# A minibinder against ribosome-binding factor A

The target was ribosome-binding factor A from Bacteroidota.

Target sequence: MSVRQEKFEGIIQQHLADIFQRNPEFVNREFVTISKVEVSPDLGYAKVFLSLIKIQNRAEMLRMVNLQNGQIRKQLASKIRNQARIVPELNFIIDDSLDYAFHMDAVLKKVHDEDERKRNENK

Starting binder sequence: PSEIEKEFKQAKKELQEIILESEPKEIAKEMLKFFDRFKDSEEYIRKTAEKIKKFAENIVFNLSQ

Predicted complex (target, then binder):
Amino acid sequence: MSVRQEKFEGIIQQHLADIFQRNPEFVNREFVTISKVEVSPDLGYAKVFLSLIKIQNRAEMLRMVNLQNGQIRKQLASKIRNQARIVPELNFIIDDSLDYAFHMDAVLKKVHDEDERKRNENK
Amino acid sequence: PSEIEKEFKQAKKELQEIILESEPKEIAKEMLKFFDRFKDSEEYIRKTAEKIKKFAENIVFNLSQ
């Protein structure tokens, strides 16, 4: 990943955080943080990873942010006009790492059960 | 289960309740306490605590804007 990509990812993350703070309706008024932004090498496409504290509201928040994608991109365009020639298309992705933090036991048990099943099949 | 595993399970349950009932600032504070309590544990437990710390750091960053 190039230095140019890394700088652009940081710029996008900063502006999107400000956009969501100033326009809470875009994220269904949830407290949302941006975990990271990953930009394609040509800078035309960006994955935006969103973390939601109240995980039960995640589906509705994602629905709202997806409905508002064009409006969010339009605001991003106006904020980066002097910093970039092209405004990336945005893809909003849920960061589910907190889910795994609370369900690690279940994941490990599932791996153990699968390994036991394979051993029994070979007998 | 070991005493550490019992403490870990109970602490996760308490933290989930705090997440549902509290404001972001309190949630971040409790997440950092959770990390500090379990940071020197077995890899399985420590990795979970590290993920929770990272989430808390994102909360703190957002609150500082």
């Amino acid at each position: 990943m190039s230095v140019r990509q890394e700088k652009f990812e940081g710029i996008i993350q900063q502006h999107l955080a400000d956009i969501f703070q100033r326009n809470p309706e875009f994220v269904n008024r949830e407290f949302v943080t941006i975990s990271k932004v990953e930009v394609s090498p040509d800078l035309g496409y960006a994955k935006v990873f969103l973390s939601l504290i109240k995980i039960q509201n995640r589906a509705e928040m994602l629905r709202m942010v997806n409905l508002q994608n064009g409006q969010i991109r339009k605001q991003l365009a106006s904020k980066i006009r002097n910093q970039a020639r092209i405004v990336p298309e945005l893809n909003f992705i849920i960061d589910d790492s907190l889910d795994y933090a609370f369900h690690m036991d279940a994941v490990l048990k599932k791996v153990h059960d699968e390994d036991e099943r394979k051993r029994n099949e070979n007998k | 289960p070991s005493e550490i595993e019992k403490e870990f399970k109970q602490a996760k349950k308490e933290l989930q309740e705090i997440i549902l009932e509290s404001e972001p600032k309190e949630i971040a504070k409790e997440m950092l306490k959770f990390f500090d309590r379990f940071k020197d544990s077995e890899e399985y437990i420590r990795k979970t605590a590290e993920k929770i710390k990272k989430f808390a750091e994102n909360i703190v960053f957002n609150l500082s804007q």

Everything said here about structure and binding came from computational prediction, not measurement.

## Helix 3 and its flanking contacts

Lys51→Ile with Phe55→Asn was predicted to be highly beneficial relative to the starting design. Lys51 had rested against target Ala101, whereas Ile51 also reached Ser97. Phe55 had covered target Ser51, Ile53 and Leu98; Asn55 kept Leu98 and hydrogen-bonded to Ser51. A branched hydrocarbon plausibly suited the alanine, and an amide the serine hydroxyl, although their contributions could not be separated. This variant became the template, the design on which further mutations were made.

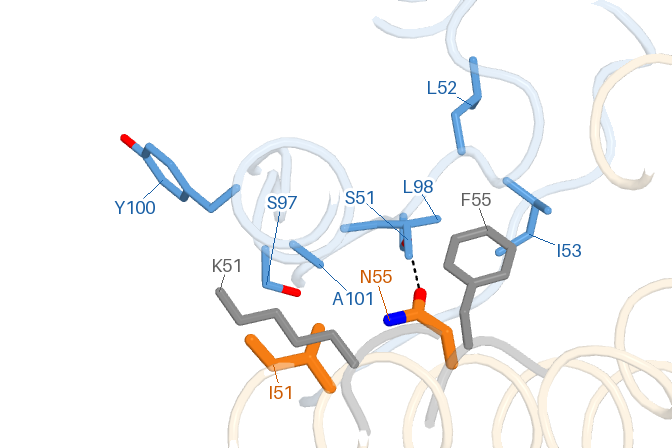
Lys51→Ile and Phe55→Asn near target Ser51, Ser97, Leu98 and Ala101, with old side chains gray, new ones orange and target residues blue. In every panel, a dashed line is a polar contact in that particular model; some don't hold up in repeat predictions, and the text doesn't count them.

The variant with Gln16→Glu and Gln65→Glu behaved as a poorer binder in the model. Glu16, on helix 1, still touched target Phe102, but the terminal residue lost its steady contact with target Ala17. Added negative charge may have suited these nonpolar partners poorly.

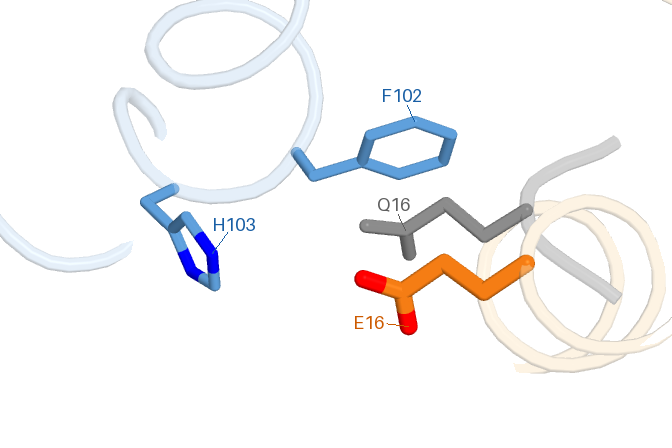
Gln16→Glu beside target Phe102 and His103.

For Gln16→Val with Asn55→Asp, predicted binding strength fell sharply. No reliable binding arrangement emerged. Aspartate resembles asparagine in shape but is charged and cannot donate a hydrogen bond, a possible liability beside target Ser51 and Leu98.

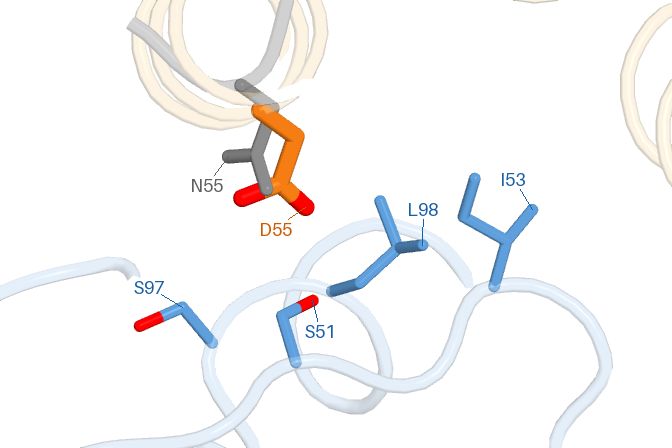
Asn55→Asp among target Ser51, Ile53, Ser97 and Leu98.

Checked in silico, Asn55→His with Leu63→Arg looked like a major downgrade. The model could not place the binder with confidence. Histidine put a ring where the amide had met target Ser51, and arginine put a charge where leucine had lain against target Phe31. Either could have been responsible.

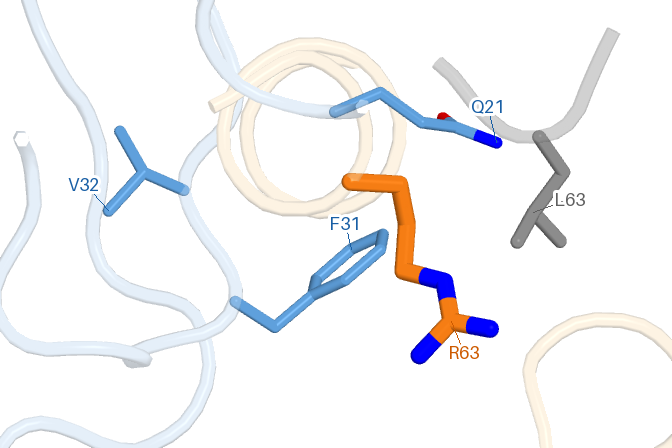
Leu63→Arg, overlaid on the template's pose, near target Gln21, Phe31 and Val32.

With Gln16→Tyr and Ile51→Lys, predicted recognition of the target was much poorer than in the template. Tyr16 retained target Phe102, but the restored lysine gave up Ala101 and only grazed Ser97 and Tyr100. Binder Asn62 also lost a hydrogen bond to the target's Val32 backbone. The result was consistent with a preference for isoleucine at 51, though tyrosine may have contributed.

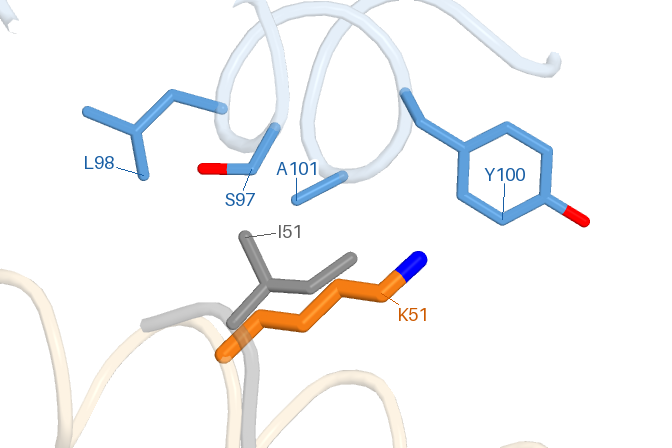
Ile51→Lys near target Ser97, Tyr100 and Ala101.

## Helix 1 and the Phe102 patch

Lys9→Tyr with Gln16→Val was likely to be detrimental to binding, according to the model. Position 9 barely reached target Asp105 before or after, and Val16 still met Phe102, so the contacts offered little explanation. Because this Val16 variant still docked, Asp55 became the stronger suspect in the earlier pairing.

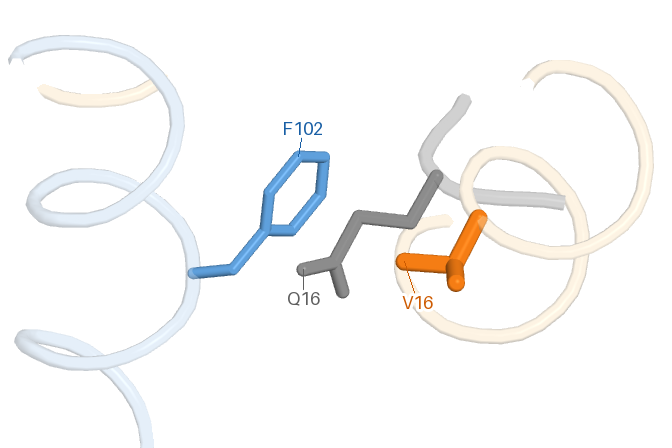
Gln16→Val beside target Phe102.

The variant with Lys12→Phe and Gln16→Tyr behaved as a severely compromised binder in the prediction. Its position on the target was unresolved. Lys12 had both packed against target Phe102 and formed a salt bridge with Asp105, which phenylalanine cannot do. Tyr16 had previously allowed docking, so suspicion fell on Phe12 or on crowding between the two new rings.

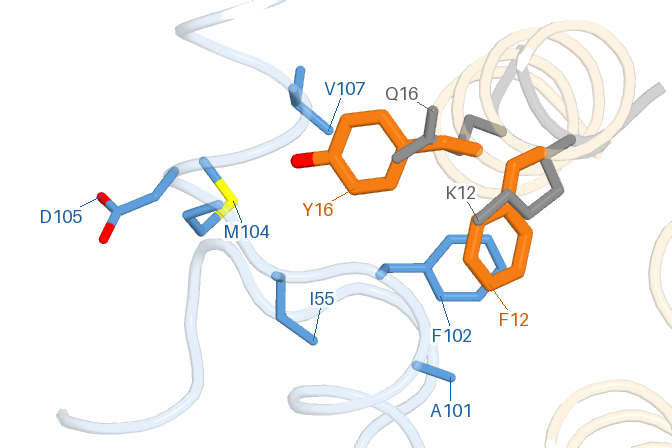
Lys12→Phe and Gln16→Tyr near target Ala101, Phe102 and Asp105.

## Around target Phe31, Ile53 and Leu98

For Asn55→Tyr with Leu63→Thr, computed binding strength dropped steeply. No dependable complex was found. Tyrosine removed the amide facing target Ser51, while threonine offered less nonpolar surface to Phe31. Ring size alone was an incomplete explanation, since the starting design had docked with Phe55.

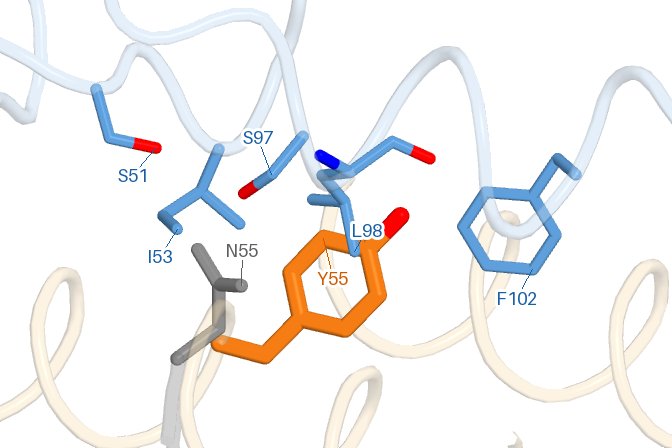
Asn55→Tyr, overlaid on the template's pose, near target Ser51, Ile53 and Leu98.

In silico, Leu20→Lys with Pro24→Val looked like a large step down. The binder had no convincing placement. Leu20 had only brushed target Lys54 and Gln56, but Pro24 had sat against Phe31. Lysine might have been repelled by Lys54, or losing proline might have reshaped the start of helix 2.

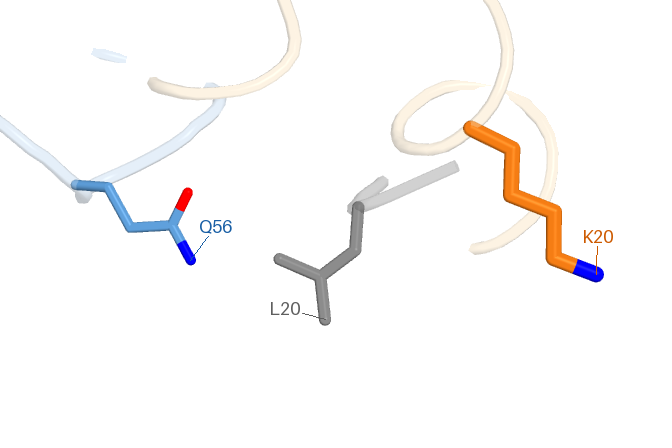
Leu20→Lys, overlaid on the template's pose, near target Gln56.

With Ile27→Leu and Ile52→Val, modelled recognition was poorer than in the template. Leu27 kept target Ile53, but Val52, one carbon smaller, lost Ala101 and scarcely reached Leu98. The backbone hydrogen bond between binder Ser22 and target Lys54 also disappeared, suggesting a looser fit.

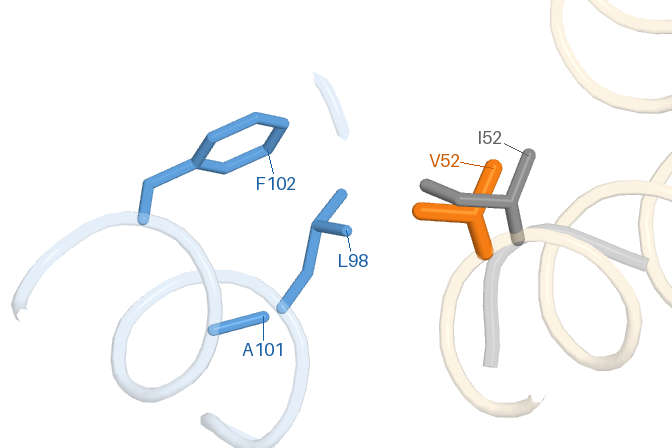
Ile52→Val near target Leu98, Ala101 and Phe102.

Pro24→Val with Ile52→Leu was predicted to be strongly detrimental. The model settled on no trustworthy arrangement. Both mutations preserved nonpolar character while changing the shapes presented to target Phe31 and Ala101. Neither Val24 variant had docked convincingly, which hinted at a need for proline without isolating it.

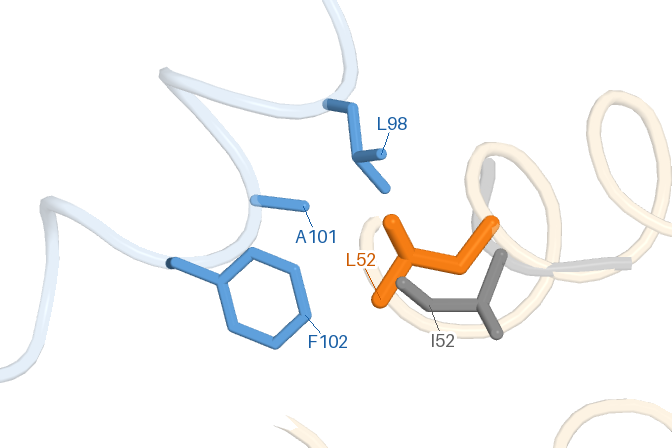
Ile52→Leu, overlaid on the template's pose, near target Leu98, Ala101 and Phe102.

## The Phe102 patch and the far end of helix 3

The variant with Lys9→Ile and Leu15→Ile behaved as a weaker binder in the calculation. Position 9 lost its marginal contact with target Asp105, while Ile15 stayed against Phe102. At target Thr33, binder Asn62 took over from Asn58. Isoleucine's branching near the backbone may have subtly disturbed helix 1.

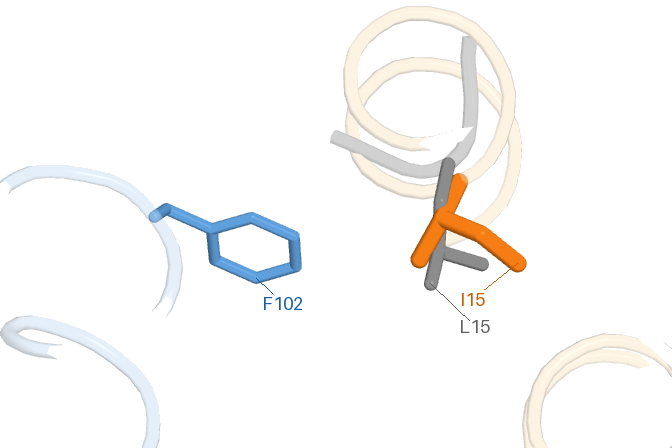
Leu15→Ile beside target Phe102.

For Gln16→Glu with Asn55→Leu, expected binding strength shrank greatly. No credible docking remained. Glu16 had permitted docking before, which pointed toward Leu55, a side chain close to asparagine in size but unable to hydrogen-bond to target Ser51.

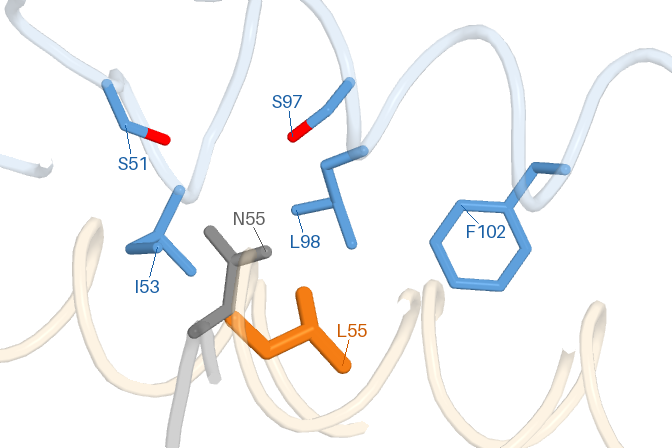
Asn55→Leu, overlaid on the template's pose, near target Ser51, Ile53 and Leu98.

Tested in silico, Leu15→Ser with Ile59→Thr looked like a severe downgrade. The complex could not be modelled reliably. Leu15 had covered target Phe102, and Ile59 had spanned Phe31 and Ile53. Smaller, polar replacements probably weakened both hydrophobic patches at once.

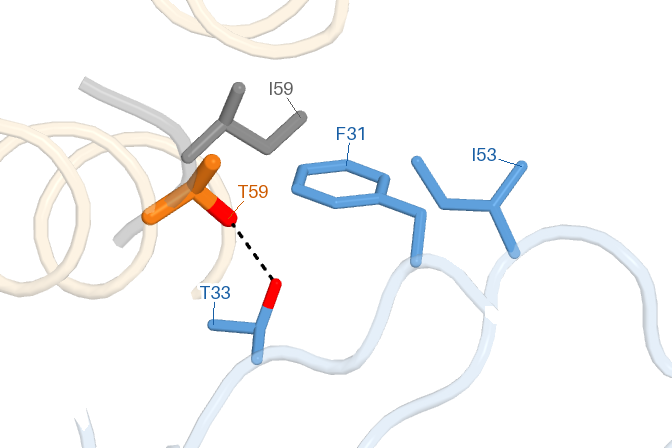
Ile59→Thr near target Phe31, Thr33 and Ile53.

With Gln16→Phe and Pro24→Met, predicted recognition was far poorer than in the template. The binder's placement was again uncertain. The original residues had touched target Phe102 and Phe31, respectively, and larger nonpolar side chains apparently offered no easy substitute.

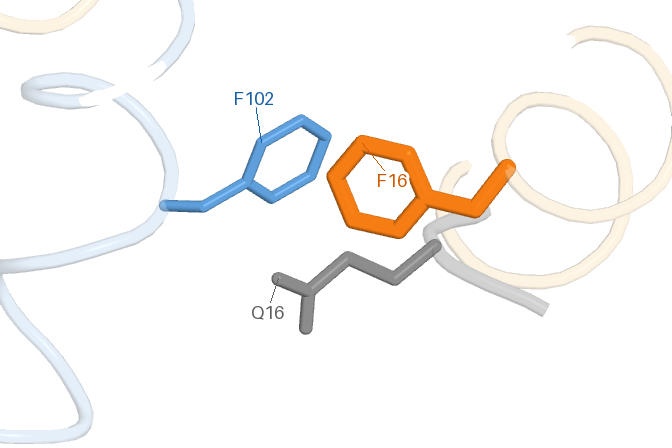
Gln16→Phe, overlaid on the template's pose, beside target Phe102.

Gln16→Arg with Asn62→Gln was likely, by the prediction, to be highly beneficial relative to the template. Arg16 kept target Phe102, where its charged group might interact favorably with the ring. Gln62 retained target Phe31, added packing on Ala17 and moved its hydrogen bond from the backbone of Val32 to that of Ala17, plausibly through its longer reach. Binder Gln65 also gained target Asp18. Neither mutation was tested alone, and both were carried forward.

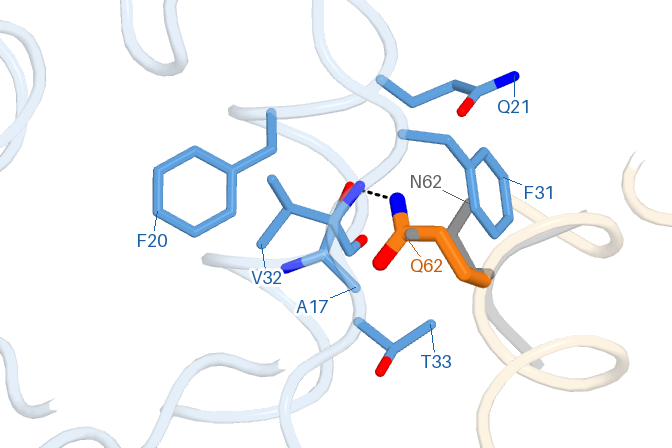
Asn62→Gln near target Ala17, Phe31 and Val32.

## What the target wanted

That last variant was the best overall, predicted to bind far better than the starting design through a confidently modelled interface. It carried Gln16→Arg, Lys51→Ile, Phe55→Asn and Asn62→Gln.

Final binder sequence: PSEIEKEFKQAKKELREIILESEPKEIAKEMLKFFDRFKDSEEYIRKTAEIIKKNAENIVFQLSQ

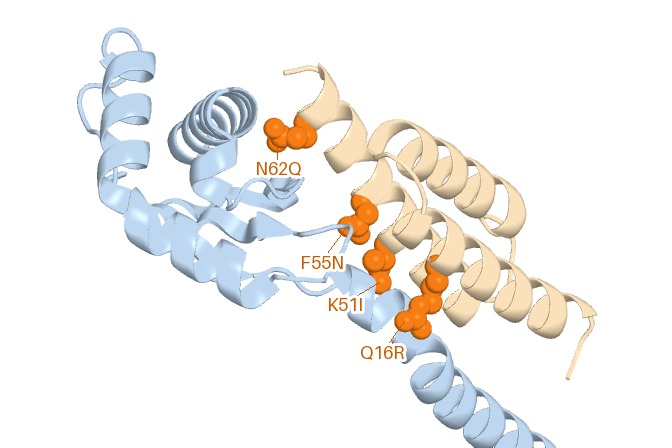
The final complex, with the target pale blue, the binder pale orange and side chains that differ from the start shown as orange spheres.

The predictions favored covering two nonpolar regions. Around target Ala101 and Phe102, the binder used Leu15, Ile19 and Ile51, with the long, positively charged Lys12 and Arg16 alongside. Around target Phe31 and Ile53, it used Pro24, Ile27, Ile59 and Leu63, with Ile19 linking the regions. Neutral amides were favored at 55, against target Leu98, and at 62, where glutamine reached the backbone of target Ala17. The Asn55 hydrogen bond and Lys12 salt bridge did not appear in the final model, so neither could be called essential.

The predictions argued against acidic or aromatic residues at 16, replacing Pro24 or Asn55, making the hydrophobic contacts polar, and trimming or reshaping Ile52. Because mutations always came in pairs, these preferences remained inferences for any single position.